# Nanobody mutations against holo-[acyl-carrier-protein] synthase

The starting design is a nanobody (VHH) modelled against holo-[acyl-carrier-protein] synthase from Elusimicrobiota.

Target sequence: MNVGIDIEEVERFVKYVRDKKFLERIFAKEEISYSIPRKNVAQYLAARFAAKEAVWKALSTRNKKFTIADISVRNTKDGKPQVYIKNKKYKRIDISLSHTDKYVAAVAIAF

Starting nanobody: DVQLQASGGGSVQAGGSLRLSCVASQNLSRFSRFGWYRQVPGSQRERVALIHHELIDYAGSVEGRFTISRDNAKNSIYLQMNNLKPEDSAVYYCRASTNGSYWGQGTQVTVSS

Folding the sequences together gives this model.
């Protein structure tokens, strides 16, 4: 069992909200589609990045075969976050997210 | 374990440029964060630049003048410092981290007016 955690400031992502090339380089289209229509776009982007980082840390090995851009977090209709790596659903990992107005936190547990 | 070797410091006149290099003994893909820090004697180290995966942040005092970059093939992180000012004089340290941190030895930058 491995654990990854990340905390991000929402403000850090404000400058990226309108930077389409940056967003497409880092986030999957599903993450962008989920985040852009929201009122607090920067918060949703920060949450997705924190989740990617938490997953990246939880799956940490010496020879990583994927980058943070390869990880996407997509919600089910019930709102449960699901992890995909290179567009394949990754089983045996759970994530949880929490936020304030200024901060987001993500935890990932790989089992 | 992980060793970081910083180099590229030196003396330069105000307005000049320097490029710092930091070579890691292991593949950079192990780390989520890479940073350059500087320290003037009697003060705490301050972060001047950070790469966190694809995100890049700068201290306000260096934004627009300094550029941090990485070259995975050379296991190297760089700091391009342009339009240098006397207040940029310091010992510069590189750092690589994920859960724990590894520091390079410092490299001195001296900017004369």
């Amino acid at each position: 069992m491995n654990v990854g955690i990340d905390i991000e400031e929402v403000e850090r992502f404000v400058k990226y909200v309108r930077d389409k090339k940056f967003l497409e380089r880092i986030f999957a289209k599903e993450e962008i589609s989920y985040s852009i229509p929201r009122k607090n776009v920067a918060q949703y982007l920060a949450a997705r990045f924190a989740a990617k980082e938490a997953v990246w840390k939880a799956l940490s090995t010496r020879n990583k075969k994927f980058t943070i851009a390869d990880i996407s977090v997509r919600n089910t209709k019930d709102g449960k976050p699901q992890v995909y790596i290179k567009n394949k659903k990754y089983k045996r990992i759970d994530i949880s997210l929490s936020h304030t107005d200024k901060y987001v936190a993500a935890v990932a547990i790989a089992f | 374990d992980v060793q970081l070797q910083a180099s590229g410091g030196g003396s330069v006149q105000a307005g000049g440029s320097l490029r710092l290099s930091c070579v890691a003994s292991q593949n950079l893909s192990r780390f989520s964060r890479f940073g350059w820090y500087r320290q003037v004697p009697g003060s705490q180290r301050e972060r001047v630049a950070l790469i966190h995966h694809e995100l890049i942040d700068y201290a306000g005092s260096v934004e627009g003048r300094f550029t941090i970059s990485r070259d995975n093939a050379k296991n190297s992180i760089y700091l391009q410092m342009n339009n240098l000012k006397p207040e940029d004089s310091a010992v510069y340290y590189c750092r690589a981290s994920t859960n724990g941190s590894y520091w390079g030895q410092g490299t001195q930058v001296t900017v004369s007016s």

Residues are numbered sequentially along each chain, not by an antibody scheme. All structures here are predictions, and every binding outcome is computed from them rather than measured.

The nanobody sits on a largely helical surface. In CDR2, Leu55 rests among the target's Arg12, Phe13, Tyr16, Phe22 and Phe49, while His52 and His53 lie against its Phe49 and Glu53. The binder's Glu54 forms a salt bridge with target Arg25, and its Asp57 pairs with Arg12 and Lys15. From CDR1, Ser32 hydrogen-bonds to target Glu53, and Arg33 pairs with Asp6 and Glu53.

Each variant is made from, and compared with, the best design so far, called the working design.

## Arginine 30 to threonine, leucine 55 to glutamate

Predicted affinity decreases sharply, and the variant cannot be placed reliably. The binder's Arg30 only grazes the target, whereas Leu55 occupies an aromatic patch. Burying a carboxylate there is the likelier cost, though the mutations are not tested separately.

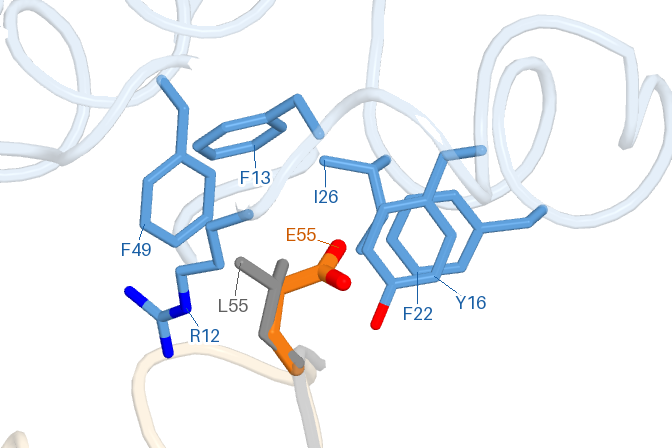
Leucine 55 to glutamate, overlaid on the earlier pose by target Tyr16, Phe22 and Phe49, with the old side chain gray, the new one orange and target residues blue. In every panel, a dashed line is a polar contact in that particular model; only those that persist from model to model count as bonds in the text.

## Arginine 33 to tryptophan, histidine 52 to tyrosine, isoleucine 56 to glutamate

Computed binding goes down steeply, leaving no trustworthy pose. The binder's Arg33 and His52 make polar contacts around target Glu53 and Arg12, where larger rings may not fit. Its Ile56 hardly reaches the target, but any of the three mutations could contribute.

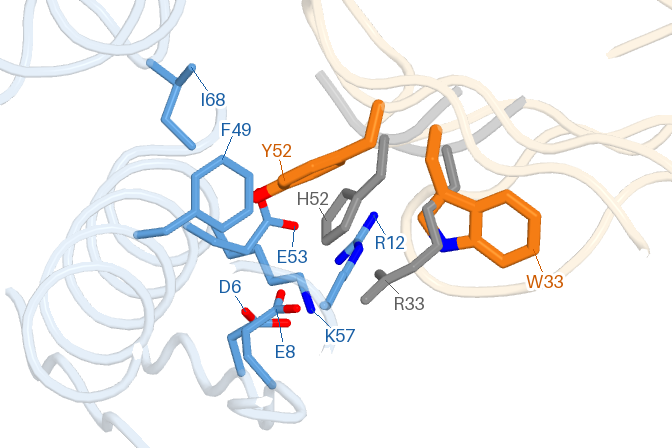
Histidine 52 to tyrosine and arginine 33 to tryptophan, overlaid on the earlier pose near target Asp6, Arg12 and Glu53.

## Histidine 52 to glutamine, glutamate 54 to valine, threonine 98 to alanine

Predicted affinity increases, and this becomes the working design. Gln52 keeps histidine's hydrogen bond to target Arg12 and adds one to Glu53, which suits an amide that both accepts and donates. Val54 gives up the salt bridge but lies against target Arg25 and Ile26. Ala98, in CDR3, stays peripheral. The gain belongs to the set as a whole.

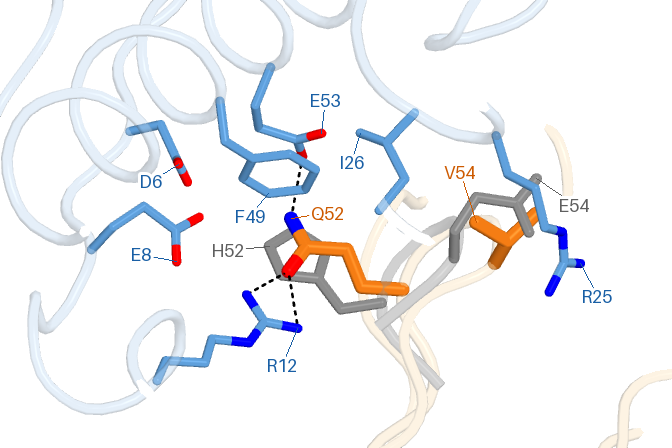
Histidine 52 to glutamine and glutamate 54 to valine, with target Arg12, Arg25, Ile26 and Glu53.

## Serine 29 to leucine

Computed binding is essentially unchanged. Where serine brushes target Trp56, leucine settles against Trp56 and Lys64, and its backbone bonds to Lys64. The binder's Phe31 gains a backbone bond to Trp56 while Ser32 loses its packing there, so the changes may cancel. Ser29 stays.

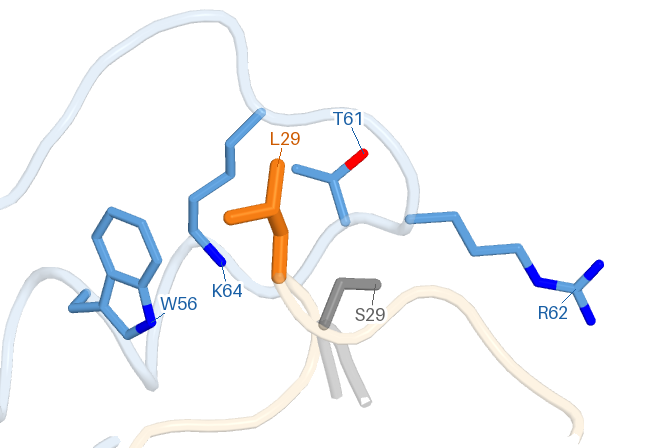
Serine 29 to leucine, beside target Trp56 and Lys64.

## Serine 32 to proline, arginine 33 to lysine, alanine 98 to valine

Predicted affinity decreases. Proline rests on target Glu53, Trp56 and Lys57 but has no hydroxyl to bond with Glu53. Lys33 loses the salt bridges that arginine now makes with target Asp6 and Glu8, and Val98 remains marginal. Either polar loss could matter, and the variant is dropped.

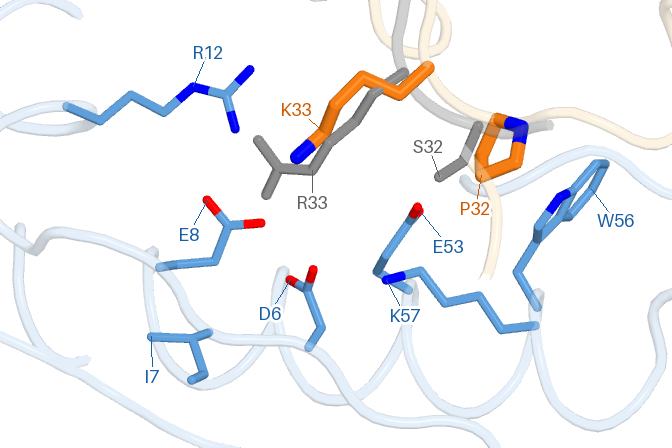
Serine 32 to proline and arginine 33 to lysine, near target Asp6, Glu8 and Glu53.

## Leucine 28 to isoleucine, phenylalanine 34 to leucine, valine 54 to glutamate

Computed binding holds about level, so the working design stands. Binder positions 28 and 34 make no lasting contact before or after. Glu54 restores the salt bridge to target Arg25 and still touches Ile26, while Gln52 switches a hydrogen bond from Glu53 to Glu8. Position 54 appears to accept either charge pairing or nonpolar packing.

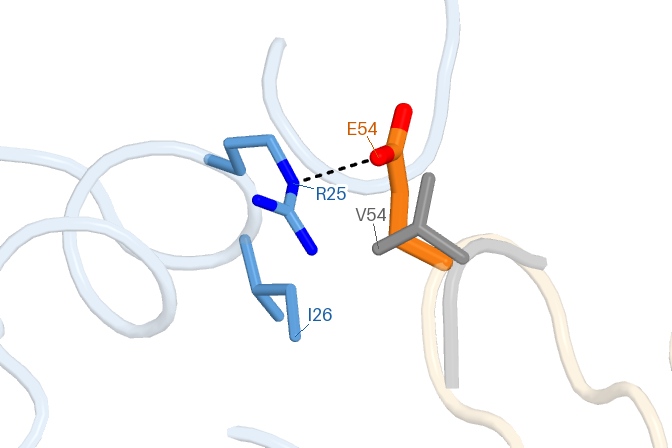
Valine 54 to glutamate, with target Arg25 and Ile26.

## Arginine 33 to histidine, histidine 53 to isoleucine, alanine 98 to glutamate

Predicted affinity decreases greatly, and no convincing pose emerges. The binder's His53 bonds to target Glu53 while lying against Trp56 and Ile68, a double role that isoleucine cannot fill. The variant also removes Arg33's charge and puts an acid at peripheral position 98, so the cause is unresolved.

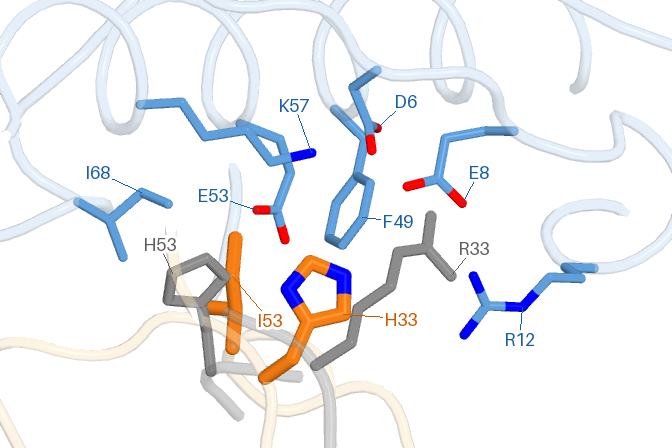
Histidine 53 to isoleucine and arginine 33 to histidine, near target Asp6, Glu8, Glu53 and Ile68.

## Serine 29 to arginine

Computed binding barely moves. Like serine, arginine skims target Trp56, and it also reaches the loop from Arg62 to Lys64 without gripping it. This edge position seems tolerant, and serine is retained.

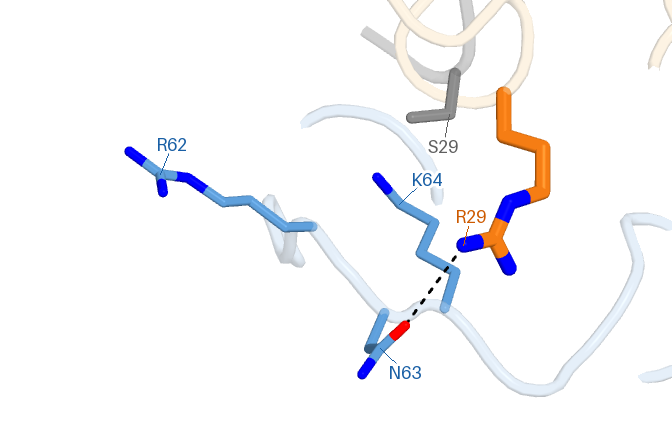
Serine 29 to arginine, beside target Arg62, Asn63 and Lys64.

## Aspartate 57 to glutamate

Computed binding goes up, and Glu57 joins the working design. It keeps the salt bridge with target Arg12 and gives up Lys15, but now lies along Arg12 and hydrogen-bonds to Tyr16. The extra methylene plausibly supplies the reach. Nearby, the binder's Leu55 trades contact with target Phe13 for Tyr16.

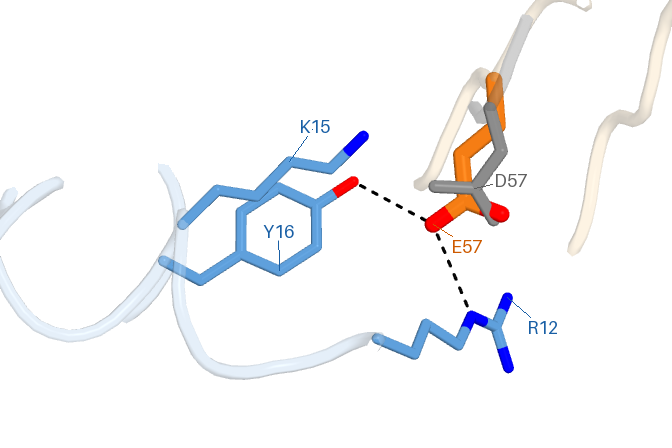
Aspartate 57 to glutamate, with target Arg12, Lys15 and Tyr16.

## Phenylalanine 31 to glutamate

Predicted affinity decreases, so phenylalanine stays. Both side chains only graze target Trp56, and that contact explains little. The effect may be indirect: in CDR3, the binder's Asn99 loses its hold on target Lys57 and Ser60.

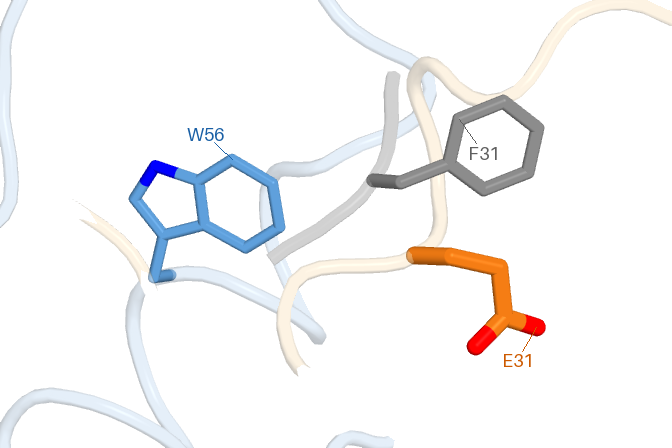
Phenylalanine 31 to glutamate, next to target Trp56.

## Serine 29 to glycine, leucine 55 to aspartate

Computed binding goes down by a wide margin. Gly29 makes a backbone bond to target Lys64. Asp55 still touches Phe22, hydrogen-bonds to Tyr16 and pairs with Arg12, while the binder's Glu57 loses its own Arg12 salt bridge. Since position 29 tolerates other substitutions, the likelier cause is charge replacing leucine's nonpolar surface.

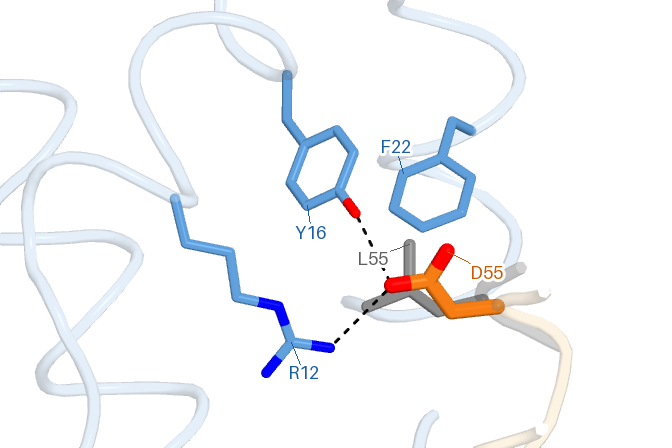
Leucine 55 to aspartate, with target Arg12, Tyr16 and Phe22.

## Leucine 28 to isoleucine, glutamate 57 to aspartate

Predicted affinity decreases, and Glu57 is kept. Binder position 28 again has no steady contact. Asp57 regains target Lys15 but loses the Tyr16 bond and the packing along Arg12, consistent with the earlier preference for the longer acid.

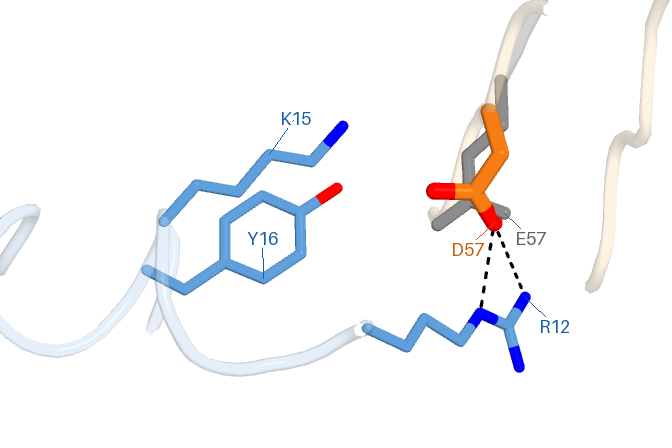
Glutamate 57 to aspartate, with target Arg12, Lys15 and Tyr16.

## Serine 32 to methionine, asparagine 99 to glutamine

Computed binding goes down heavily. Met32 lies on target Glu53, Trp56 and Lys57 but, like proline, forfeits serine's hydrogen bond. Gln99 only brushes the target, whereas asparagine bonds to Ser60 and the Lys57 backbone. Both sites may need short polar side chains, though their contributions cannot be separated.

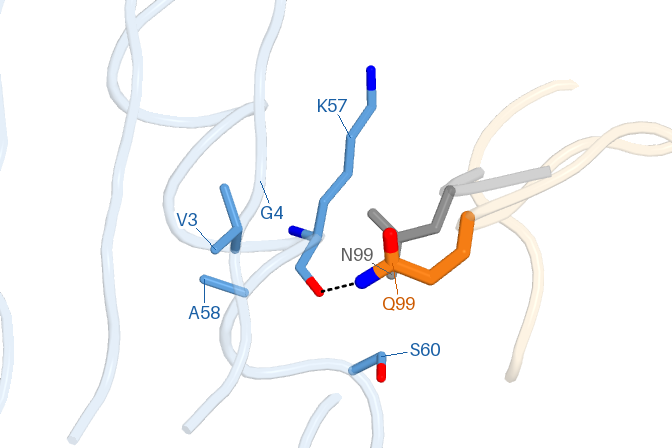
Asparagine 99 to glutamine, near target Val3, Lys57 and Ser60.

## Arginine 30 to leucine, phenylalanine 31 to tyrosine, leucine 55 to serine

Predicted affinity decreases drastically, with no dependable pose. The binder's Arg30 and Phe31 only skim target Trp56, while Leu55 rests on Tyr16 and Phe22. Small, polar serine would probably leave that patch uncovered, although the CDR1 mutations may add to the loss.

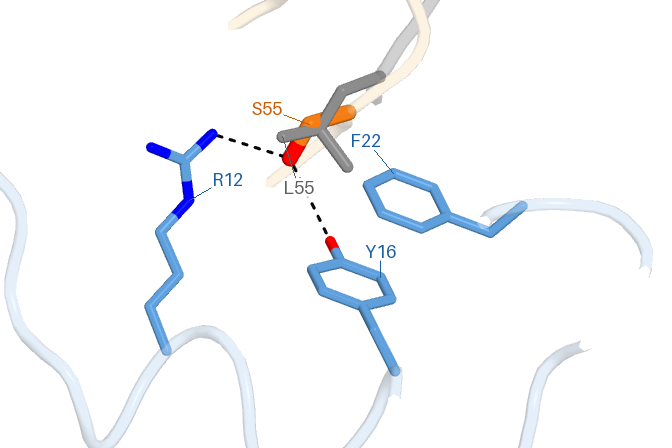
Leucine 55 to serine, with target Arg12, Tyr16 and Phe22.

## Arginine 33 to lysine

Computed binding stays about the same, and arginine remains. In the working design, Arg33 no longer forms salt bridges and sits near the like charge of target Arg12; lysine merely grazes Asp6. This points to Pro32 in the earlier loss involving Lys33, although the surrounding contacts have since changed.

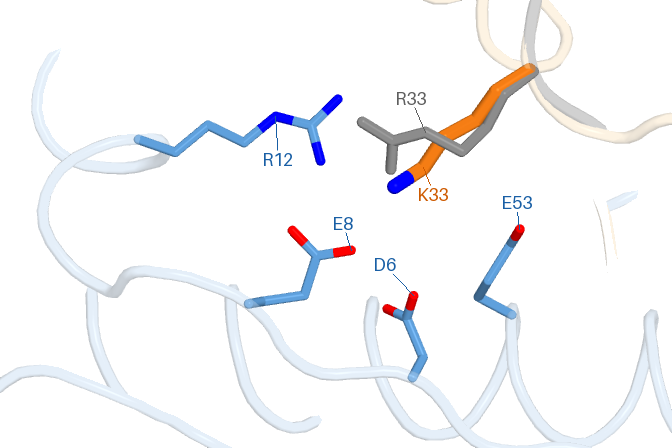
Arginine 33 to lysine, near target Asp6, Glu8, Arg12 and Glu53.

## Leucine 55 to isoleucine, glutamate 57 to histidine

Predicted affinity increases, and both mutations enter the working design. Ile55 keeps target Phe22 and exchanges Tyr16 for Ile26 and Phe49. His57 gives up glutamate's bonds to Arg12 and Tyr16 and makes no steady contact. Meanwhile, the binder's Asn27 and Ser29 engage target Asn63 and Lys64. Better nonpolar fit and this CDR1 shift may outweigh the lost salt bridge, but neither mutation is tested alone.

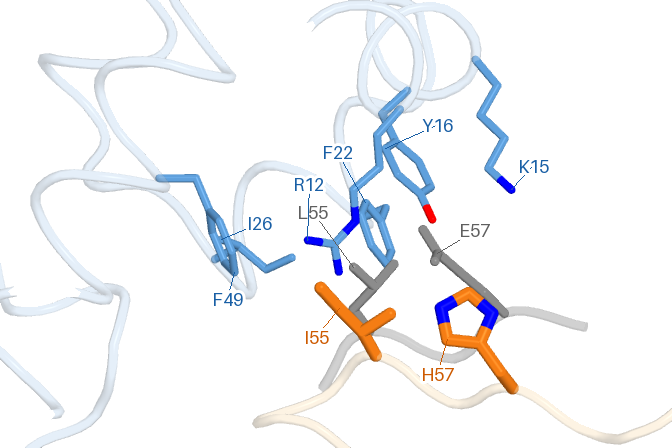
Leucine 55 to isoleucine and glutamate 57 to histidine, with target Arg12, Tyr16, Phe22, Ile26 and Phe49.

## Isoleucine 55 to threonine

Computed binding goes down sharply, and the complex has no reliable pose. Threonine keeps the branched shape but is shorter and would bring a hydroxyl to target Phe22, Ile26 and Phe49. As a single mutation, this is the clearest evidence that binder position 55 needs hydrophobic bulk.

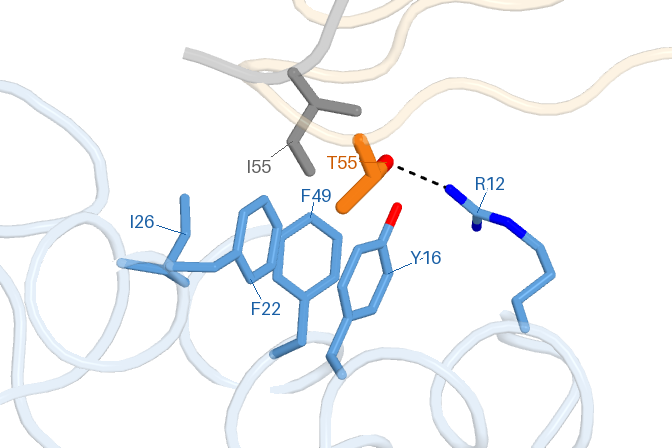
Isoleucine 55 to threonine, with target Phe22, Ile26 and Phe49.

## The final design and what the predictions favor

The best design overall carries Gln52, Val54, Ile55, His57 and Ala98. Its predicted affinity is far higher than that of the start, though the modelled interface is only moderately confident.

Final nanobody: DVQLQASGGGSVQAGGSLRLSCVASQNLSRFSRFGWYRQVPGSQRERVALIQHVIIHYAGSVEGRFTISRDNAKNSIYLQMNNLKPEDSAVYYCRASANGSYWGQGTQVTVSS

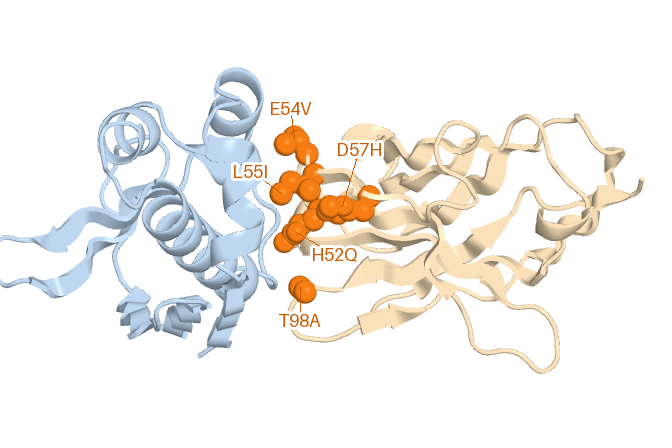
The final complex, with the target pale blue, the binder pale orange and side chains that differ from the start as orange spheres.

Above all, the predictions favor leucine or isoleucine at binder position 55, against the target's hydrophobic patch around Phe22. Every variant with a polar or acidic residue there fares far worse.

They also favor hydrogen bonds to target Glu53 from the binder's Ser32, Gln52 and His53, with Gln52 also reaching Arg12 and His53 covering Trp56 and Ile68. Asn99 adds bonds to the target backbone at Val3 and Lys57. Support for these four residues comes from combined mutations, so it is less firm.

There is more freedom at binder position 29, at 54 (valine or glutamate) and at 33 (arginine or lysine). At 57, glutamate outperforms aspartate, yet the best design needs no salt bridge there.

The changes to avoid are polarity at binder position 55, an acid at 31 and, more tentatively, large rings at 33 and 52 or the loss of the short polar side chains at 32 and 99.